Q: The target is an ester cyclase from Actinomycetota, or possibly one domain of it: MGTLGAVRHASPGRHLAAPTPRQTARGPPGYSQTVTTWVQPDLADIARYAIEIACAGQLDRIPDFYDEQFVDHVNGMIFRGHAGARESVSFYRSLFPDLRFDIDDQVTEGDRVATRWTLHGTYRRRPVTLHGIVISHFRQGKIIEDHGITDSLALPRALGPLRTVLLLADIVRRRIRLPRGALGTRD

The starting design is a 67-residue minibinder: PATPAELARQERAYRGTFASVRRSIREDGDFSGALADHLLSSADEAERQFDEAVANGQLEPLIDSLQ

The predicted pose of the binder on its target:
Amino acid sequence: MGTLGAVRHASPGRHLAAPTPRQTARGPPGYSQTVTTWVQPDLADIARYAIEIACAGQLDRIPDFYDEQFVDHVNGMIFRGHAGARESVSFYRSLFPDLRFDIDDQVTEGDRVATRWTLHGTYRRRPVTLHGIVISHFRQGKIIEDHGITDSLALPRALGPLRTVLLLADIVRRRIRLPRGALGTRD
Amino acid sequence: PATPAELARQERAYRGTFASVRRSIREDGDFSGALADHLLSSADEAERQFDEAVANGQLEPLIDSLQ
């Protein structure tokens, strides 16, 4: 049984690219600095890979990218740990079997990466596009905290009234899983 | 193509769904007042669109577009 991966993790030999060595010559004046400096995975790349594994449903890869004490803040909800990371993506995956995220922009400053993304999916034959931003805080190459914002009315607006009601019916009937994280200070 | 009996059954199922969704919006403590108001307004408009499709003989194409 091969391991399936999203980006570079497909069963036949695809997996995350190893860091590529990159030589730097910078150093204090008067010293040669020909030491090969290994290029660690860029935090922006790690943030992108985390989105890609979530989109692909590779939930067993979540510990590779998220700290055990991870906290996710999304539109007033709080999700914790690896279970929380799994929960926050489950809604979109249940809603859109053809779920796809495009990474539109990334800005890195220190141990934080801001990622602007566009979500694409189809619900009851209607194509849907949603936009959002997440700011990821890293520690030791893993995400320890996310702050995500998306327009909470974007989905109902994109679906229109009838499909919005049918989505609510699908949630009530447990056909689509609504994330149940803590709301703000609720624990 | 759907028979008249099948369409009647589907119409009743959709109307039951509208009622069930409205009840859930009103009774579920997870919805804020503003969000609940928007969702109830959406349910009203959805049923209005559904009624119009029924009245115009367009129920079957409407249902097909949702599947």

How does it sit on the target?

A: All structures and binding effects here come from computation, and none has been measured. Three binder helices meet a largely hydrophobic, helical patch. In helix 1, Y14, F18, V21 and I25 cover the target's L162, V165, L166, L168 and A169, while T17 hydrogen-bonds to target R173. Helix 2 puts H38 against target L153, L39 against target L168, and S42, E45 and A46 around target P161. In helix 3, L62 and L66 meet target L162, and S65 and L66 make backbone hydrogen bonds with target R163 and R124, respectively.

Q: What does T17L+D64A do?

A: Predicted affinity is about unchanged, so the starting design stays. Leucine at 17 gives up the hydrogen bond to target R173 and rests against target A169, perhaps an even trade. Position 64 only grazes target R125 with either side chain.

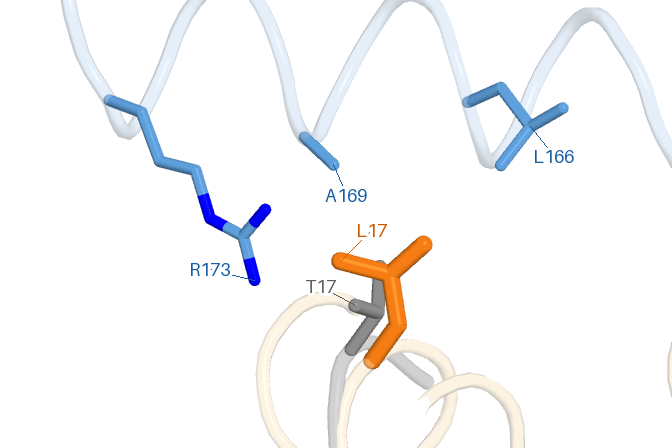
T17L near target L166, A169 and R173, with the old side chain gray, the new one orange and target residues blue. These views use one predicted model apiece and draw its polar contacts as dashes; some don't hold up in repeat predictions, and the text doesn't count them.

Q: And L39E+L66E?

A: This mutant scores far below the starting design. E39 still meets target L168, but brings a charge to a greasy surface. E66 loses the leucine's contacts with target L162, R163 and L166 and its backbone bond to target R124, and the binder shifts. A new salt bridge from binder E60 to target R163 evidently does not compensate.

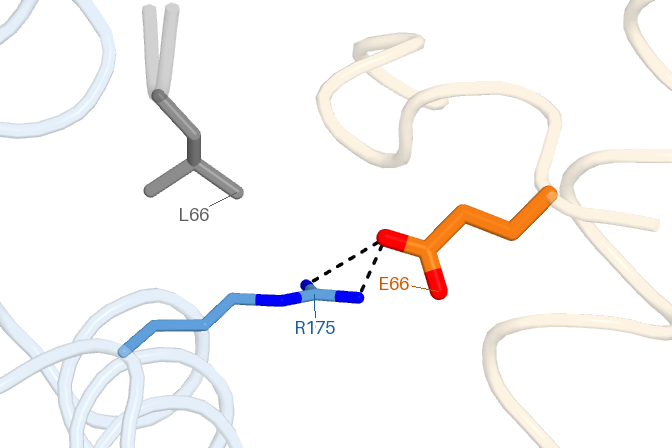
L66E beside target R175, with the two binders overlaid.

Q: How does F31Y+A34E fare?

A: It outperforms the starting design in silico and becomes the best design so far. Y31, in a binder loop, brushes target L178 as well as L168. E34 reaches target L153, where alanine had no lasting contact, although binder Y14 lets go of target L166. Glutamate may lay its carbon stem on the leucine while keeping its charge in water, but either mutation could account for the gain.

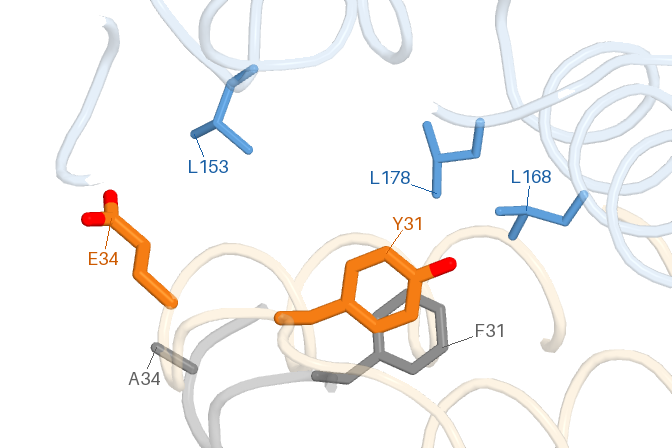
F31Y and A34E with target L153, L168 and L178.

Q: What about V21L+Q49F?

A: Predicted affinity decreases sharply from the best design so far. L21 adds target V172 to the valine's contacts, and F49 lies against target R157 and P161. However, the binder shifts, pulling I25 off target L168 and E34 off target L153, and breaking the T17 bond to target R173. The larger side chains may gain local contact at the expense of the overall fit.

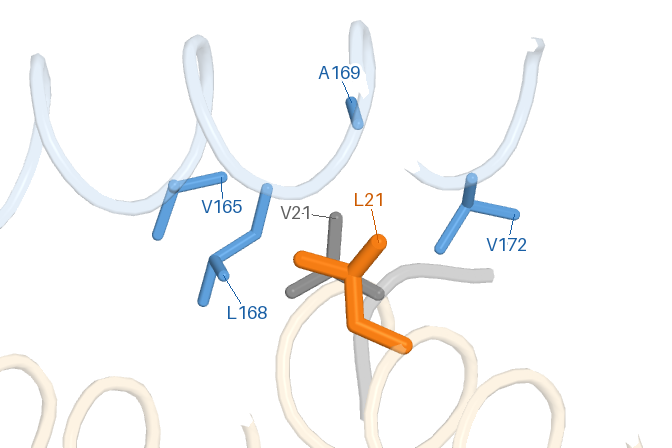
V21L among target V165, L168, A169 and V172.

Q: What happens with A46Y+L66W?

A: The mutant scores far below the best design so far, and no reliable binding arrangement is predicted. A46 normally nestles against target P161, L162 and V165, while L66 lies on target R163 and L166. Aromatic rings may be too large for one or both sites, though there are no dependable new contacts to confirm it.

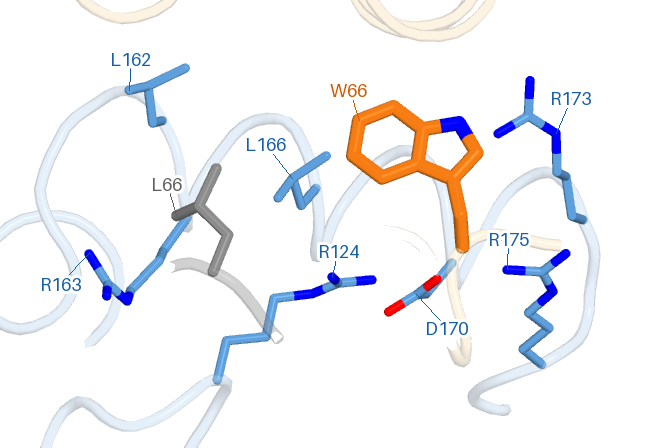
L66W overlaid on the earlier complex, near target R124, L162, R163 and L166.

Q: And Y31F+Q49Y?

A: It underperforms the best design so far in silico. The restored phenylalanine at 31 settles among target I171, V172, L178 and L183, and Y49 meets target R157 and P161. Meanwhile the binder slides, parting F18 from target L162 and V21 from target V165. Both aromatics tried at 49 accompany a shift, which casts suspicion on that position without isolating it.

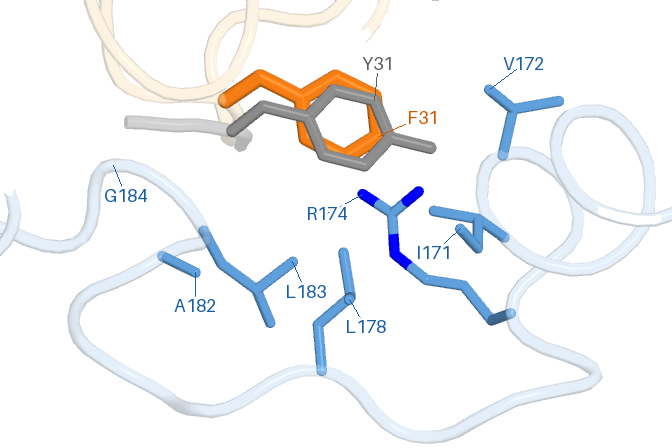
Y31F with target I171, V172, L178 and L183, the two binders overlaid.

Q: What does L39R+L66A do?

A: Predicted affinity decreases, and the binder adopts a different position. R39 keeps target L168 but exchanges target P156 for I171. A66 touches target L162 instead of R163 and L166, and the backbone bond to target R124 disappears. Adding charge at 39 and trimming 66 could each weaken the hydrophobic fit.

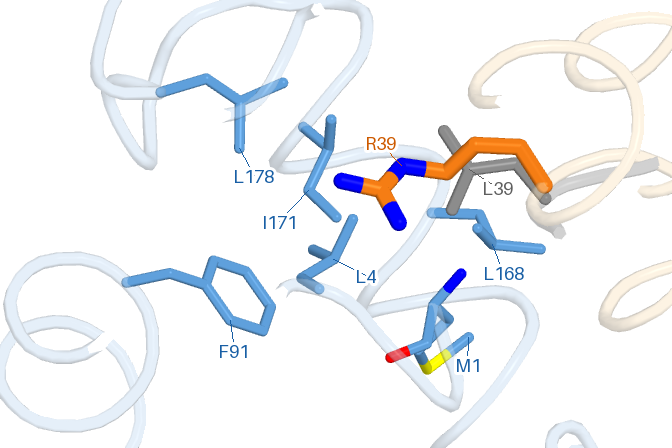
L39R with target L168, I171 and L178, the two binders overlaid.

Q: How about V21W+D64W?

A: This pair scores below the best design so far. W21 meets target A169 and V172 but leaves V165 and L168, while W64 finds no stable partner. The binder shifts, taking F18 off target L162 and I25 off target L168, although D30 gains a salt bridge to target R174. Tryptophan probably cannot occupy the space that valine fills.

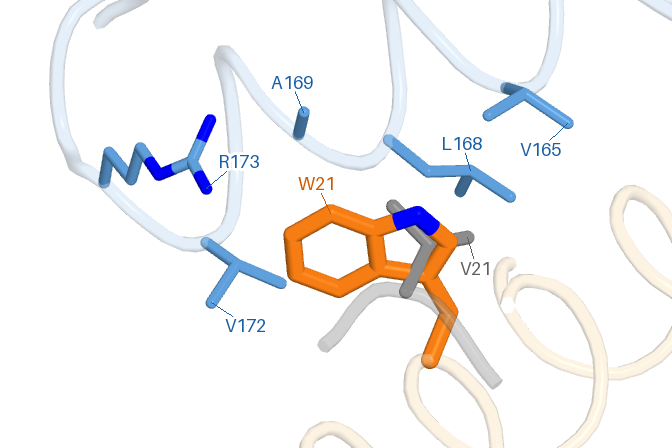
V21W among target V165, L168, A169, V172 and R173.

Q: And E34L+A43V?

A: In silico, it underperforms the best design so far. L34 fails to keep the glutamate's contact with target L153, despite being more hydrophobic. V43 presses on target V165, which alanine only skims, and binder Y14 regains target L166. The cost could lie in the lost contact at 34 or in crowding at 43.

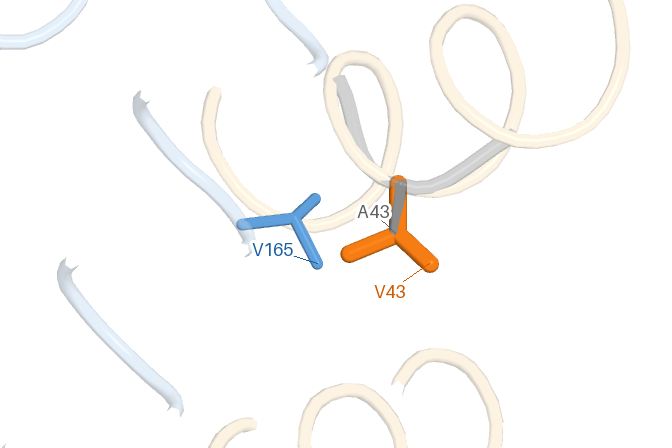
A43V beside target V165.

Q: What comes of E34S+A46L?

A: Predicted affinity decreases steeply, and the mutant has no trustworthy placement on the target. Serine is probably too short to reach target L153, and leucine adds bulk where A46 fits against target P161, L162 and V165. Both enlargements of 46 end this way, suggesting a tight space, though each comes with another mutation.

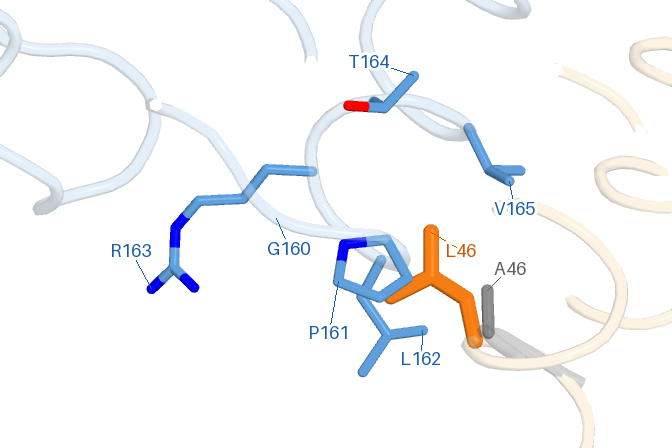
A46L overlaid on the earlier complex, near target P161, L162 and V165.

Q: What about A13D+A19P?

A: The mutant scores above the best design so far and takes its place. D13 comes just within reach of target R173, while position 19 stays clear of the target. Binder Y14 regains target L166, and T17 exchanges its bond to target R173 for contact with target A169. Aspartate may attract the arginine, or proline may bend helix 1 usefully, but the contacts do not settle the cause.

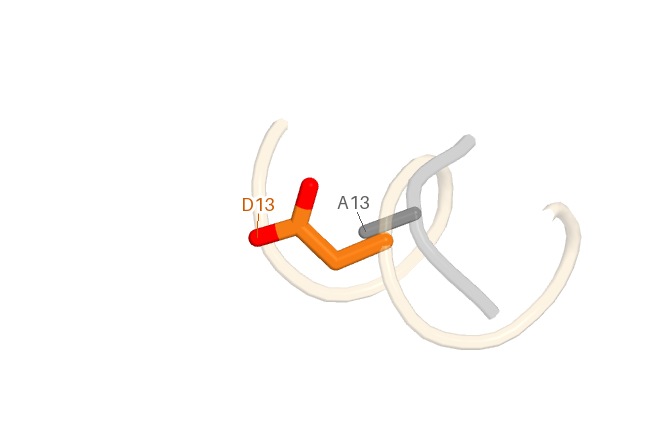
A13D, with no target residue close enough to be drawn.

Q: And L35A+Q49M?

A: It scores about level with the best design so far and is not kept. The binder sits differently, with position 35 moving from target L153 to A182. M49 runs along target P156, R157, G160 and P161, a region the glutamine hardly reaches. That flexible hydrophobic chain may offset what is lost at 35.

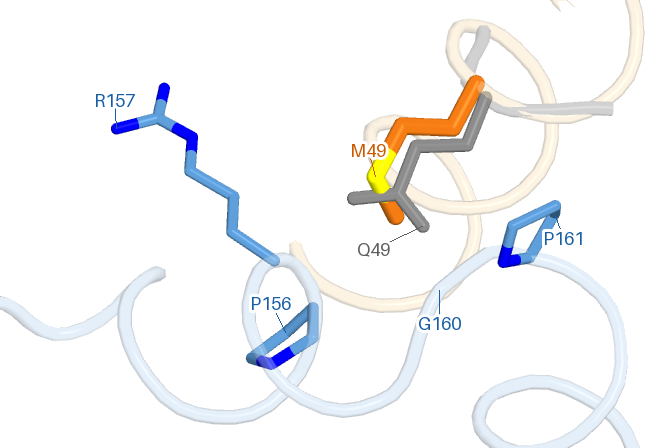
Q49M with target P156, R157, G160 and P161, the two binders overlaid.

Q: How does E34D+L66Q do?

A: It underperforms the best design so far by a wide margin in silico, and the binder repositions. D34 retains the charge but loses target L153, suggesting that charge alone is not enough there. Q66 merely grazes target R125, giving up target R163, L166 and the backbone bond to R124. A polar amide seems a poor substitute for this leucine.

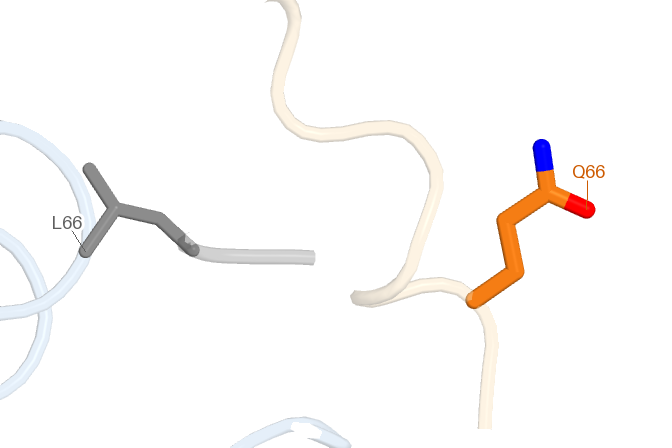
L66Q with the two binders overlaid and no target residue close enough to be drawn.

Q: What does D13Q+A43F do?

A: Predicted affinity decreases. Q13 loses the aspartate's faint contact with target R173. F43 reaches target V165 and L168, but with the binder in a different position. As with valine, extra bulk at 43 adds contact without an evident benefit, though the lost charge at 13 may also matter.

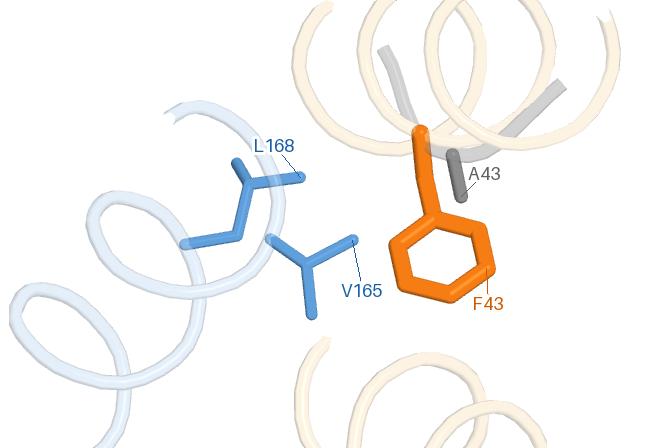
A43F with target V165 and L168, the two binders overlaid.

Q: And V21I+I25W?

A: This mutant scores far below the best design so far. I21 keeps the valine's contacts with target V165, L168 and A169. W25 leaves target L168 for L183, and binder T17 loses target A169. The tryptophan is the more obvious suspect, but isoleucine's extra carbon could also crowd the interface.

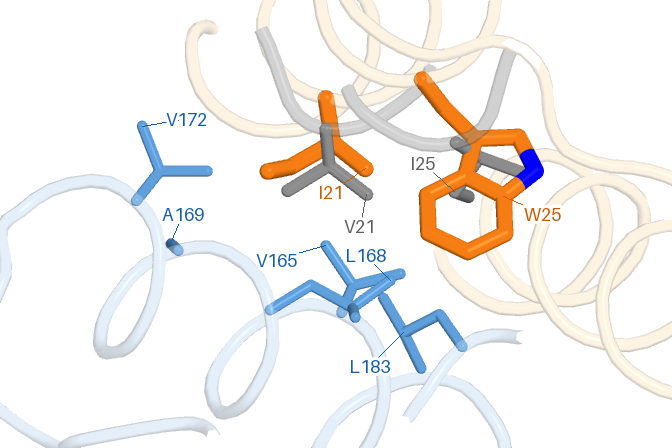
V21I and I25W with target V165, L168, A169, V172 and L183.

Q: What about L35I+L66E?

A: There is a large decrease in predicted affinity. The binder relocates, with position 35 meeting target M77 instead of L153. E66 again makes no lasting contact. Both mutants carrying L66E fare very poorly, which points toward the loss of that leucine.

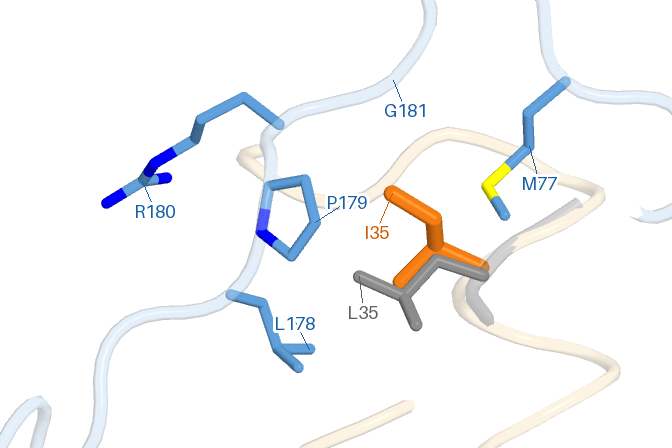
L35I with target M77, L178 and R180, the two binders overlaid.

Q: And V21Y+L66T?

A: It scores far below the best design so far. In a different binding position, Y21 leaves target V165 and A169 and lies against target L168, I171, V172 and L178. T66 loses its hold on target R124, R163 and L166. Two likely anchors are disturbed together, so their effects cannot be separated.

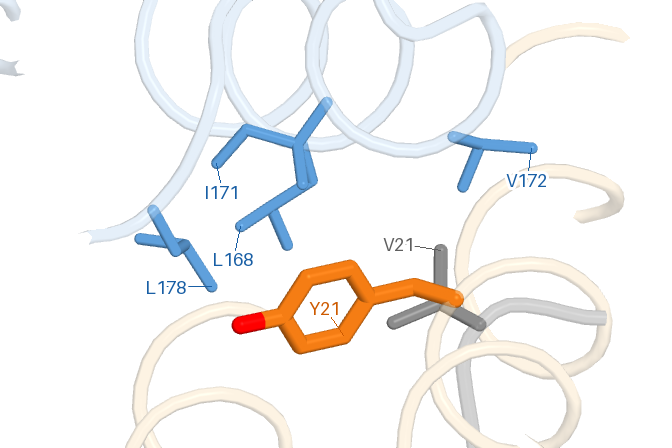
V21Y with target L168, I171, V172 and L178, the two binders overlaid.

Q: Which design is best overall?

A: The one carrying A13D+A19P+F31Y+A34E, which scores far above the start and has a confidently predicted interface. Its sequence is: PATPAELARQERDYRGTFPSVRRSIREDGDYSGELADHLLSSADEAERQFDEAVANGQLEPLIDSLQ

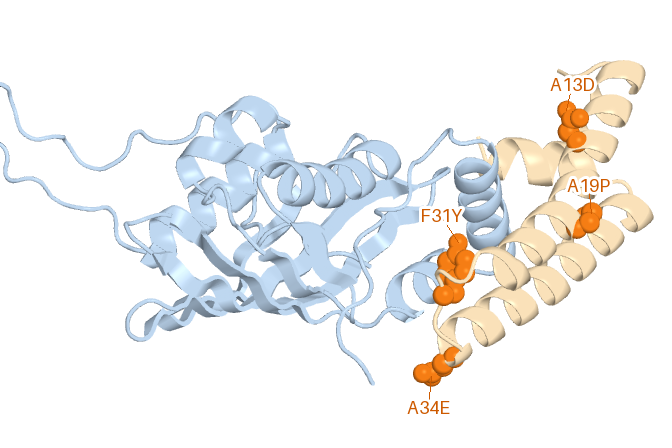
The final complex, with the target pale blue, the binder pale orange and side chains that differ from the start as orange spheres.

Q: What does this target want from a binder?

A: The predictions favor a close hydrophobic fit along the target's P161 to A169. On the binder, that means compact V21 and I25 over target L168, tiny A46 against target P161, L162 and V165, and L66 on target R163 and L166, with its backbone bonded to target R124. Y14, F18, L39 and L62 supply further hydrophobic cover, and L35 and H38 meet target L153.

Toward the edge, the favored design has Y31 on target L178, E34 long enough to reach target L153, and D30 in a salt bridge with target R180. It also carries D13 and P19, whose roles are less clear.

The predictions argue against extra bulk at binder positions 21, 25, 43 and 46, aromatics at 49, charge at 39, and replacing E34 or L66. Every mutation comes in a pair, so these preferences are inferences. Across the mutants, new local contacts seldom make up for disturbing how the helices sit on the target.